# Fitting a nanobody to a streptococcal YhcH/YjgK/YiaL protein

A tyrosine sits in a loop of this Streptococcus YhcH/YjgK/YiaL family protein, offering both an aromatic face and a hydroxyl to a partner. The site it belongs to also takes in a largely hydrophobic helix and a strand that mixes basic and nonpolar side chains.

The target sequence: KQFILFLINQVENNQFEHHKNYADLHLLIEGHEYSSYGSRIKDEAVAFDEATDIGFVHCHEHYPLLLGYHNFAIFFPGEPHQPNGYASMEEKVRKYLFKILID

The starting nanobody: QVQLVESGGGLVQAGGSLRLSCAASGFTSDRLTVHWYRQAPGKEREWVAAIRTDDGSTHYADSVKGRFTISRDNAKNTVYLQMNSLKPEDTAVYYCNVIEDPSDYEQESYWGQGTQVTVSS

Predicted structure:
Amino acid sequence: KQFILFLINQVENNQFEHHKNYADLHLLIEGHEYSSYGSRIKDEAVAFDEATDIGFVHCHEHYPLLLGYHNFAIFFPGEPHQPNGYASMEEKVRKYLFKILID
Amino acid sequence: QVQLVESGGGLVQAGGSLRLSCAASGFTSDRLTVHWYRQAPGKEREWVAAIRTDDGSTHYADSVKGRFTISRDNAKNTVYLQMNSLKPEDTAVYYCNVIEDPSDYEQESYWGQGTQVTVSS
Repeated sequence: KQFILFLINQVENNQFEHHKNYADLHLLIEGHEYSSYGSRIKDEAVAFDEATDIGFVHCHEHYPLLLGYHNFAIFFPGEPHQPNGYASMEEKVRKYLFKILID
Repeated sequence: QVQLVESGGGLVQAGGSLRLSCAASGFTSDRLTVHWYRQAPGKEREWVAAIRTDDGSTHYADSVKGRFTISRDNAKNTVYLQMNSLKPEDTAVYYCNVIEDPSDYEQESYWGQGTQVTVSS
């Protein structure tokens, strides 16, 4: 399933995506990427879109994770996250993204 | 093989306009998300704008909203950044970043070489 992807500078935009129905699993195969976990939702930044299962919120706290070779992160429904953080302009990044339906 | 070519940078007076281009080739999918980033000397790279090619949705950083417009020409496989009301603070090297989904569960990210924009006062 196609997903909506934005590379957002954590410091300047402070917007975290979240889902209601699917967990995201991000598995890095090549290159490096920052993926930040957000906590304590402050307010809604972009209204939730049911068709794409995505909305954006501001968070009071975040935890940047540097993902690399064969590392992964899972973000469950309701967990704000900001993936695709730039780590290096000189490297190709390849990753698997799995959408996992949570009942 | 994937190729990204940025162009359109240059020197312009404050208040002026430039249009940057990111020409993309070698991709296996038409599901692309294209970002523009910029980096001024001695500063961290900052995100500027994004467009998704499948639905045309656009997003902008607050610092450029209302002045910059990102758009796409499907026939040329090219994404543009129209920059109006330029300020000296917009001086930076501008980079095109393309994210492609070769399959439903794979994602790849590529960077261009950058194009210089200089806004004189």

Every structure and binding outcome here was predicted by computer, and none was measured. Numbering is sequential along each chain and follows no antibody scheme.

In the starting model, the nanobody's CDR3 ran along the target strand, pairing backbones with V93, K95 and L97. Its framework covered the loop tyrosine, Y86, while CDR1 and CDR2 reached the helix. In each round, a script mutated the best design so far. All mutations were in the nanobody.

## Round 1: D54N, I99Y and S109E

D54 in CDR2 had no steady partner. In CDR3, I99 rested against target L5, and S109 shared a backbone hydrogen bond with target V93.

The predicted binding call was a loss. The variant could not be placed reliably, so crowding by the larger CDR3 side chains is only a guess.

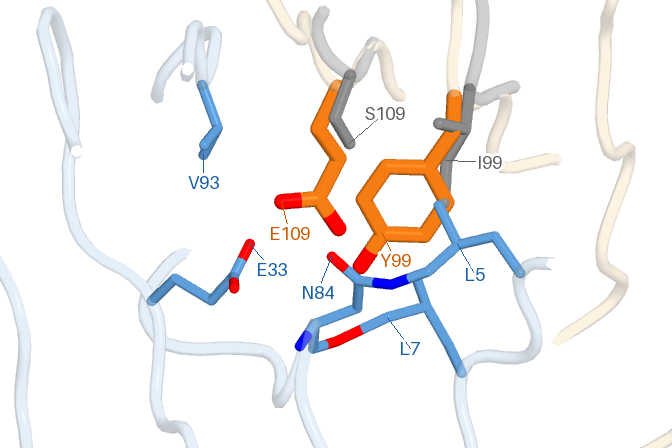
S109E and I99Y laid onto the earlier pose, with old side chains gray, new ones orange and target residues, including L5, L7 and V93, blue. In every panel, a dashed line is a polar contact in that particular model; the text counts only contacts that most of the models share.

## Round 2: Y105A, S109N and Y110H

In CDR3, Y105 lay against target Y96 and F98 and paired backbones with L97. S109 bonded to target V93, and Y110 touched K92.

The computed verdict was an impaired binder. No dependable pose emerged to show which mutation mattered.

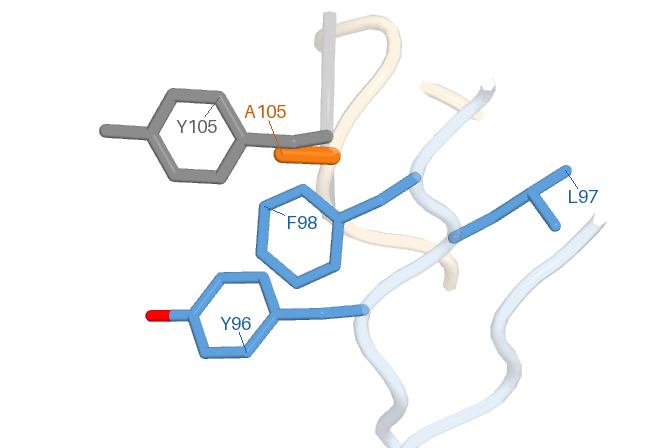
Y105A beside target Y96, L97 and F98.

## Round 3: R31K and R52L

R31 in CDR1 made no lasting contact, while R52 in CDR2 leaned on I4 of the target helix.

The variant was predicted to bind about as well, and it was not kept. Neither new residue held on to the target, though nanobody E106 gained a salt bridge to target R94. The arginine at 52 seemed dispensable.

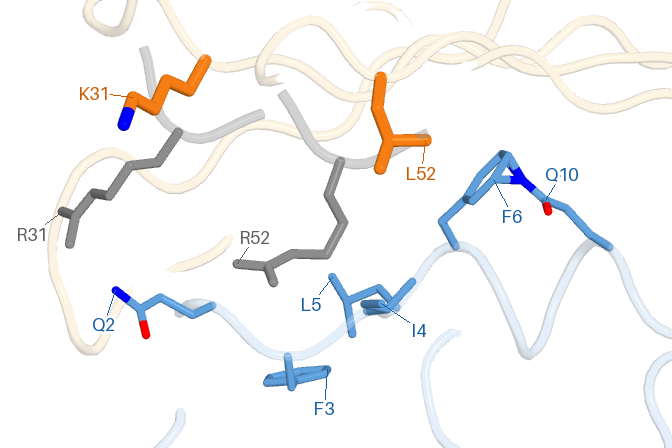
R52L and R31K with target F3, I4, L5 and F6.

## Round 4: Y105P and E106A

These CDR3 neighbours both touched target Y96, and Y105 also met F98 and the backbone of L97.

The modelled call was a loss, with no trustworthy pose. Proline lacks an amide hydrogen and restricts the backbone, so it may have disrupted the strand pairing, though E106A could share the blame.

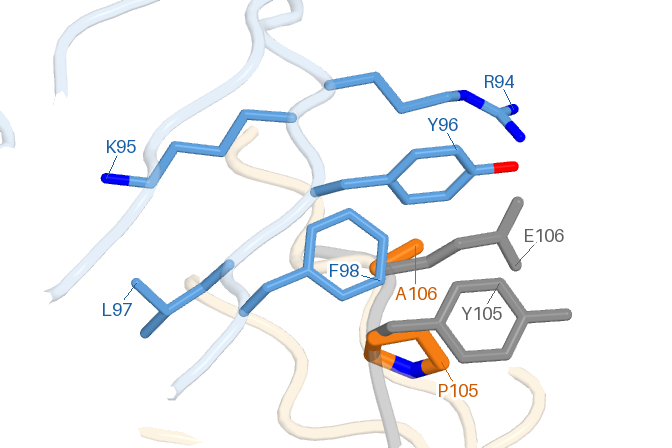
Y105P and E106A along target R94 to F98.

## Round 5: D54P and S109D

D54 had no regular contact, and S109 was paired with target V93.

The prediction for this pair was an impaired binder, so the starting design stayed. The pose was too uncertain for contacts to explain why.

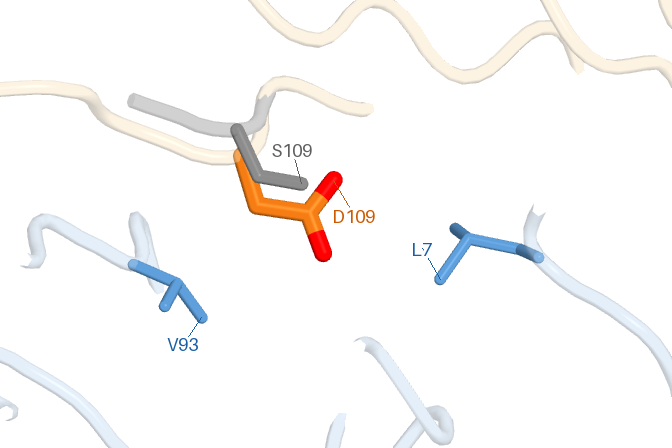
S109D laid onto the earlier pose, with target L7 and V93.

## Round 6: R52D and E108I

R52 touched target I4. E108 in CDR3 lay against target K92 and R94, forming a salt bridge with the lysine.

The variant was predicted to bind far better and became the best design so far. D52 still touched I4, and I108 still met K92 and R94. The pose shifted, bringing nanobody Y37 onto target Y86, W47 onto E12 and H59 onto I8.

Lysine and arginine have long hydrocarbon stems, and isoleucine may have covered them well enough to outweigh the lost salt bridge. The mutations came together, however, so neither can take sole credit.

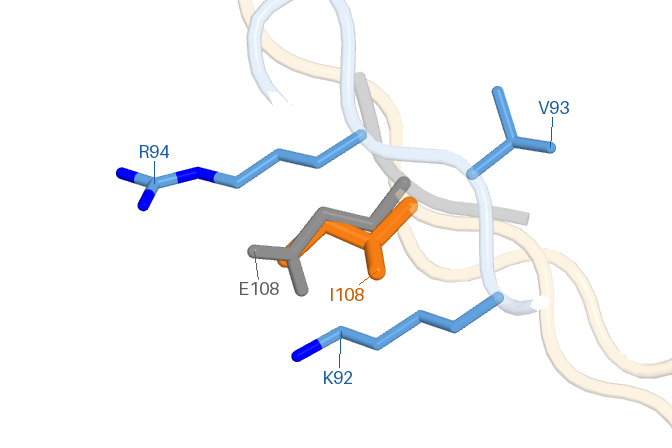
E108I beside target K92, V93 and R94.

## Round 7: Y105S and E106M

Y105 contacted target Y96 and F98. E106 now lay against target R94 and Y96, with a salt bridge to R94.

The computed binding call was a large loss. S105 kept the L97 backbone bond and the F98 contact but let go of Y96. M106 touched both old partners without pairing charges. Giving up a ring and a salt bridge together probably accounted for the drop.

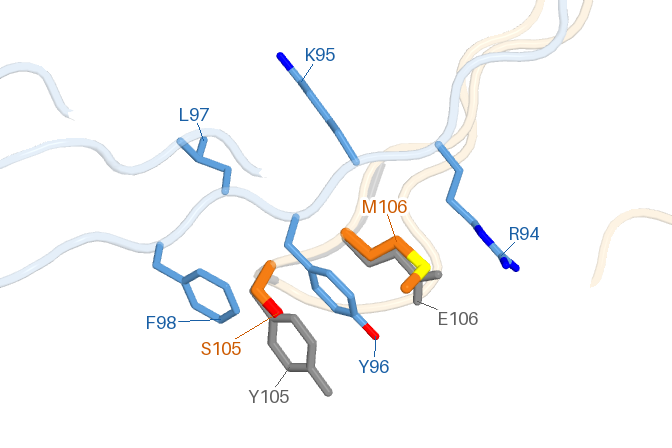
Y105S and E106M with target R94, Y96 and F98.

## Round 8: D52Y and E106D

D52 sat against target I4, and E106 bridged to target R94 while touching Y96.

The predicted verdict was an impaired binder. Y52 reached target K1 as well as I4, and the shorter D106 kept the salt bridge but no longer nestled against R94. New polar bonds appeared elsewhere, yet framework Y37 lost target Y86, and R45 and W111 lost M89. Poorer coverage of that loop may have outweighed the additions.

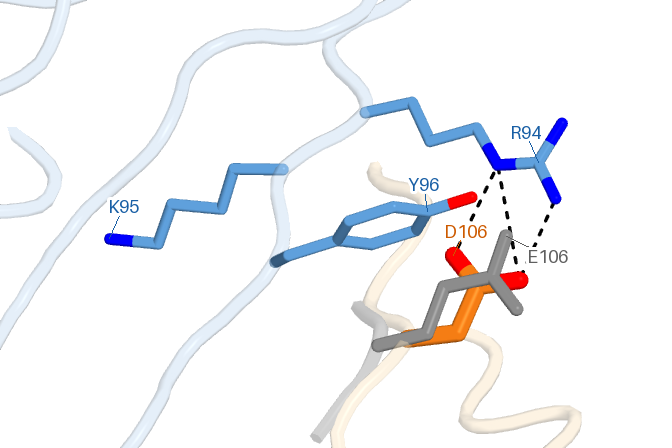
E106D beside target R94, K95 and Y96.

## Round 9: I99L and E106N

I99 only grazed target F3 and L7, while E106 held its salt bridge to R94.

The variant was expected to bind far worse and had no reliable pose. Removing the negative charge may have contributed, but the leucine's part could not be separated out.

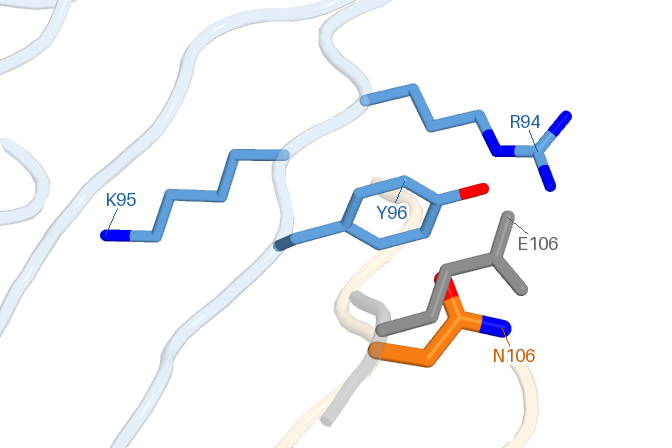
E106N with target R94, K95 and Y96.

## Round 10: Q107F and I108F

Q107 in CDR3 touched target K95 and bonded to its backbone. I108 covered target K92 and R94.

The modelled call was a heavy loss. No convincing pose emerged, although adjacent phenyl rings could plausibly have been too bulky for the paired strands.

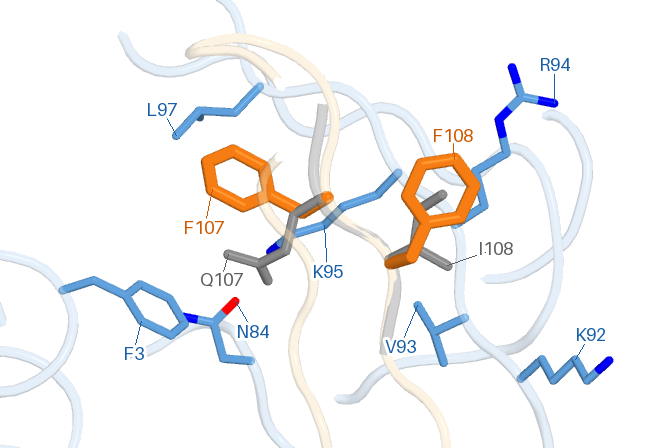
Q107F and I108F with target F3, K92, R94 and K95.

## Round 11: D101L, Y105S and E106M

D101 in CDR3 had no steady partner. Y105 lay against target Y96 and F98, and E106 bridged to R94.

The computed verdict was an improved binder, and all three mutations were carried forward. L101 settled against target F3, while S105 kept L97 and F98 and M106 touched Y96. Nanobody H35 also gained target I4, and Q107 formed a hydrogen bond to N84.

This variant differed from round 7 only by D101L, so that mutation turned a large predicted loss into a gain. The likely reason was a nonpolar partner for F3 in place of an idle charge.

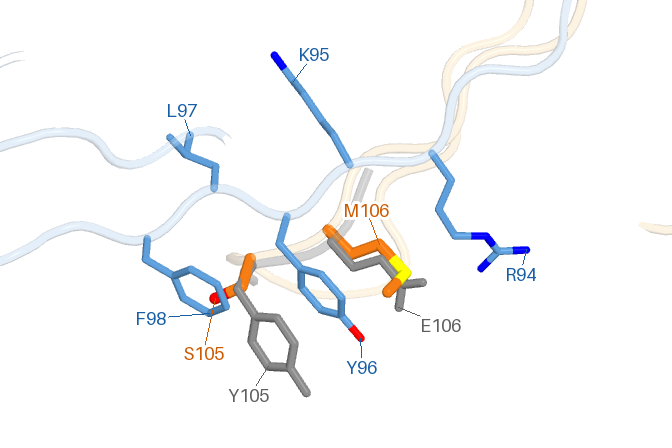
Y105S and E106M along target R94 to F98.

## Round 12: D55N, L101Y and S109E

D55 in CDR2 made no consistent contact. L101 touched target F3, and S109 paired with V93.

The variant was predicted to bind far worse. N55 stayed idle, and Y101 lost F3. E109 kept its backbone bond but sat near target E33, acid against acid. Nanobody H35 also left the helix, and Y37 left Y86. Both the repulsion and the lost packing probably contributed.

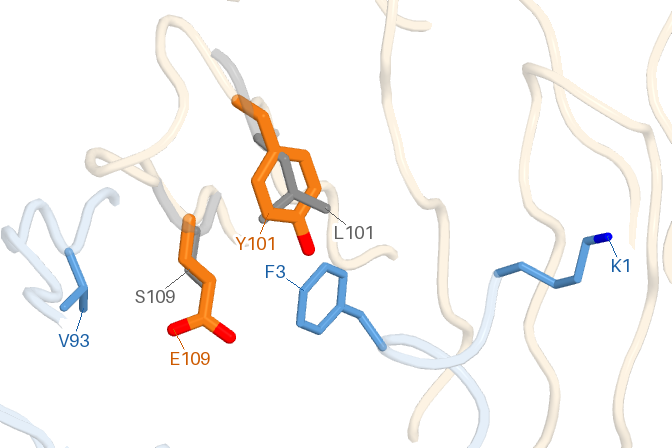
S109E and L101Y with target K1, F3 and V93.

## Round 13: H35Y and Q107Y

H35 in CDR1 rested on target I4 and L7. Q107 touched target F3 and K95 and hydrogen-bonded to N84.

The predicted call was a large loss. Y35 traded I4 for I8, and Y107 kept F3 and K95 but lost the N84 bond. Framework W47 and W111 gave up target V11 and E90, respectively. The bulkier side chains may have unsettled the surrounding fit.

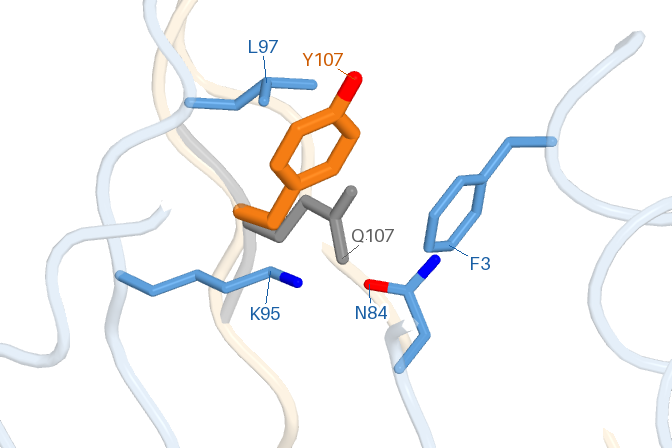
Q107Y with target F3, N84 and K95.

## Round 14: D52R and S105F

D52 touched target I4, while S105 met F98 and the backbone of L97.

The modelled verdict was an impaired binder. The pose shifted, R52 landed on target F6, and F105 found no partners beyond the serine's. Nanobody T33 and H35 lost I4, and Y37 lost Y86. The pose had also moved in round 6, suggesting that position 52 helped set it, though neither round isolated that effect.

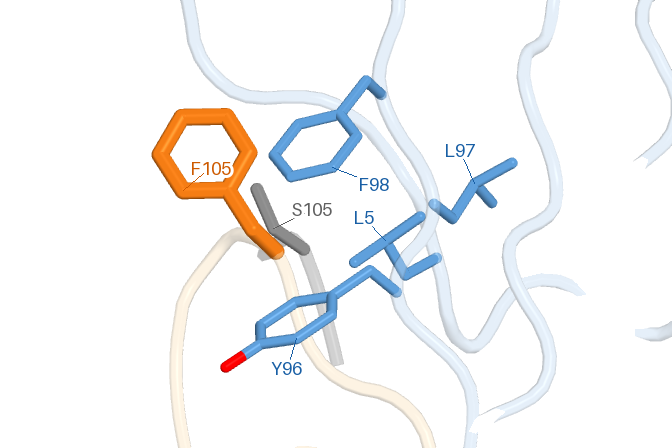
S105F with target L5, Y96, L97 and F98.

## Round 15: T53V and M106E

T53 in CDR2 had no stable contact, and M106 touched target Y96.

The variant was predicted to bind better and became the best design so far. E106 kept Y96 and restored the salt bridge to R94, while V53 found no steady partner. The charge pair is the likelier explanation, although an indirect effect of valine cannot be excluded.

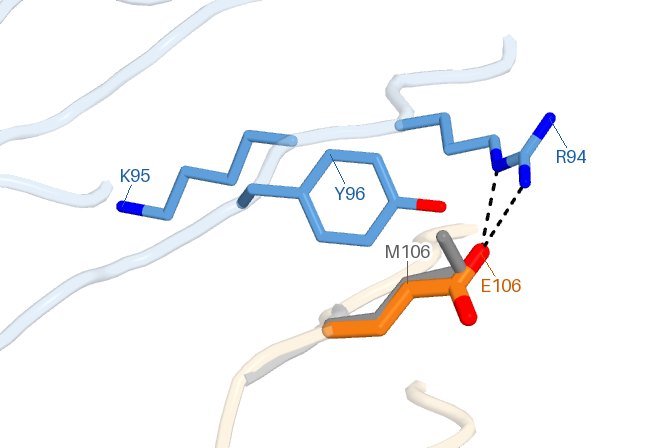
M106E beside target R94, K95 and Y96.

## Round 16: D55G, S105F and I108D

D55 brushed target K1, S105 met L97 and F98, and I108 lay across K92 and R94.

The computed call was a steep loss. G55 had no lasting contact, and F105 again added no partners. D108 made a salt bridge to R94 but abandoned K92, while nanobody Y37, R45 and N97 each lost an interaction with Y86. The new charge pair apparently could not make up for those losses.

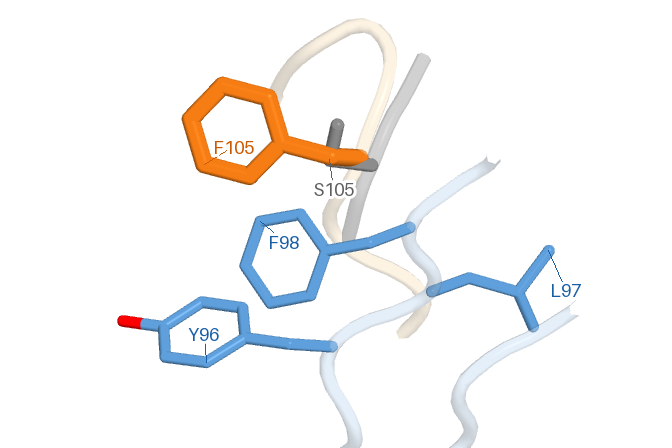
S105F beside target Y96, L97 and F98.

## Round 17: H59I and Q107L

H59 in CDR2 rested on target I4 and I8. Q107 touched F3 and K95 and bonded to N84.

The predicted verdict was an impaired binder. In a shifted pose, I59 left the helix and L107 retained only K95. Nanobody H35, W47 and A50 lost helix contacts too. Shape and hydrogen bonding seemed to matter more here than added hydrophobicity.

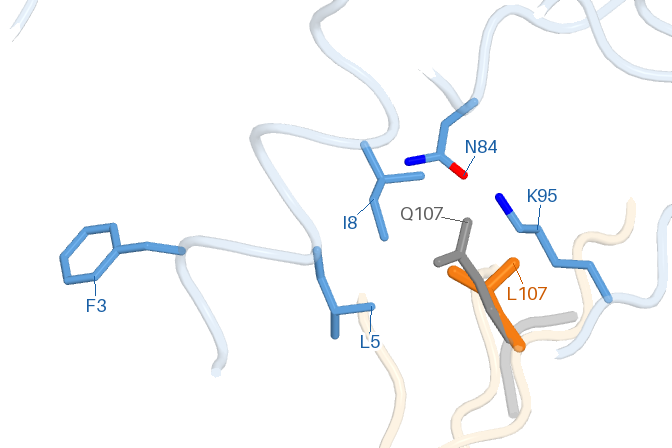
Q107L with target F3, N84 and K95.

## Round 18: I51D and S109N

I51 in CDR2 just skimmed target I4, and S109 paired with V93.

The variant was expected to bind far worse. N109 kept the backbone bond, but D51 had no steady contact. Nanobody H59 lost I4, and Y37 and R45 lost interactions with Y86. Position 51 usually faces a nanobody's core, so a charge there may have distorted CDR2. Asparagine may also have been too large at 109.

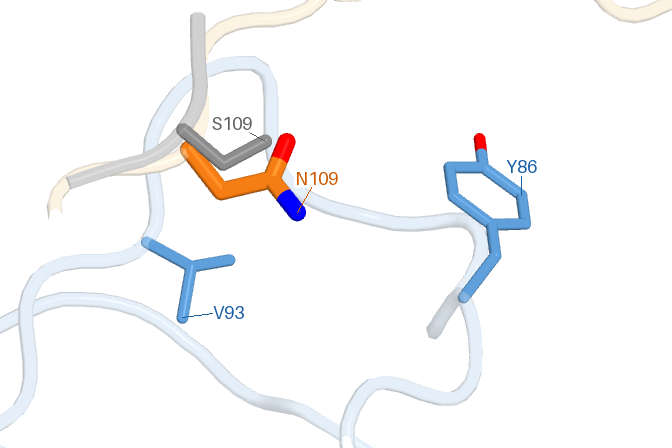
S109N with target Y86 and V93.

## The final design: R52D, T53V, D101L, Y105S and E108I

The round 15 design was the best overall. It had a confidently modelled interface and was predicted to bind far better than the start.

Its sequence: QVQLVESGGGLVQAGGSLRLSCAASGFTSDRLTVHWYRQAPGKEREWVAAIDVDDGSTHYADSVKGRFTISRDNAKNTVYLQMNSLKPEDTAVYYCNVIELPSDSEQISYWGQGTQVTVSS

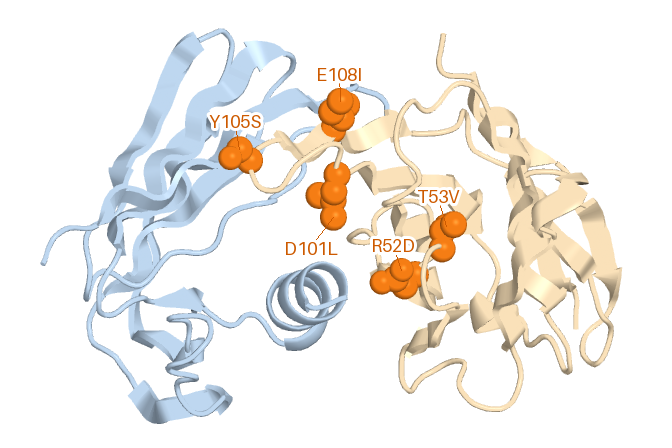
The final complex, with the target pale blue, the nanobody pale orange and side chains that differ from the start as orange spheres.

## What this target wants from a binder

The predictions favored a CDR3 whose backbone at 105, 107 and 109 paired with target L97, K95 and V93. Along it, they preferred glutamate at 106 for target R94, glutamine at 107 for N84 and F3, and isoleucine at 108 across K92 and R94. Leucine at 101, against target F3, had the clearest individual support. Serine sufficed at 105 but was never shown to beat tyrosine.

The favored models also kept nanobody H35, W47, D52 and H59 on the target helix, and Y37, R45, N97 and W111 around Y86. Contacts with that tyrosine repeatedly slipped in variants predicted to bind worse.

Although mutations always came in groups, the predictions argued against replacing the small serine at 109 with an acid or asparagine, putting leucine or an aromatic at 107, shortening or neutralizing E106, and introducing proline at 105 or aspartate at 51.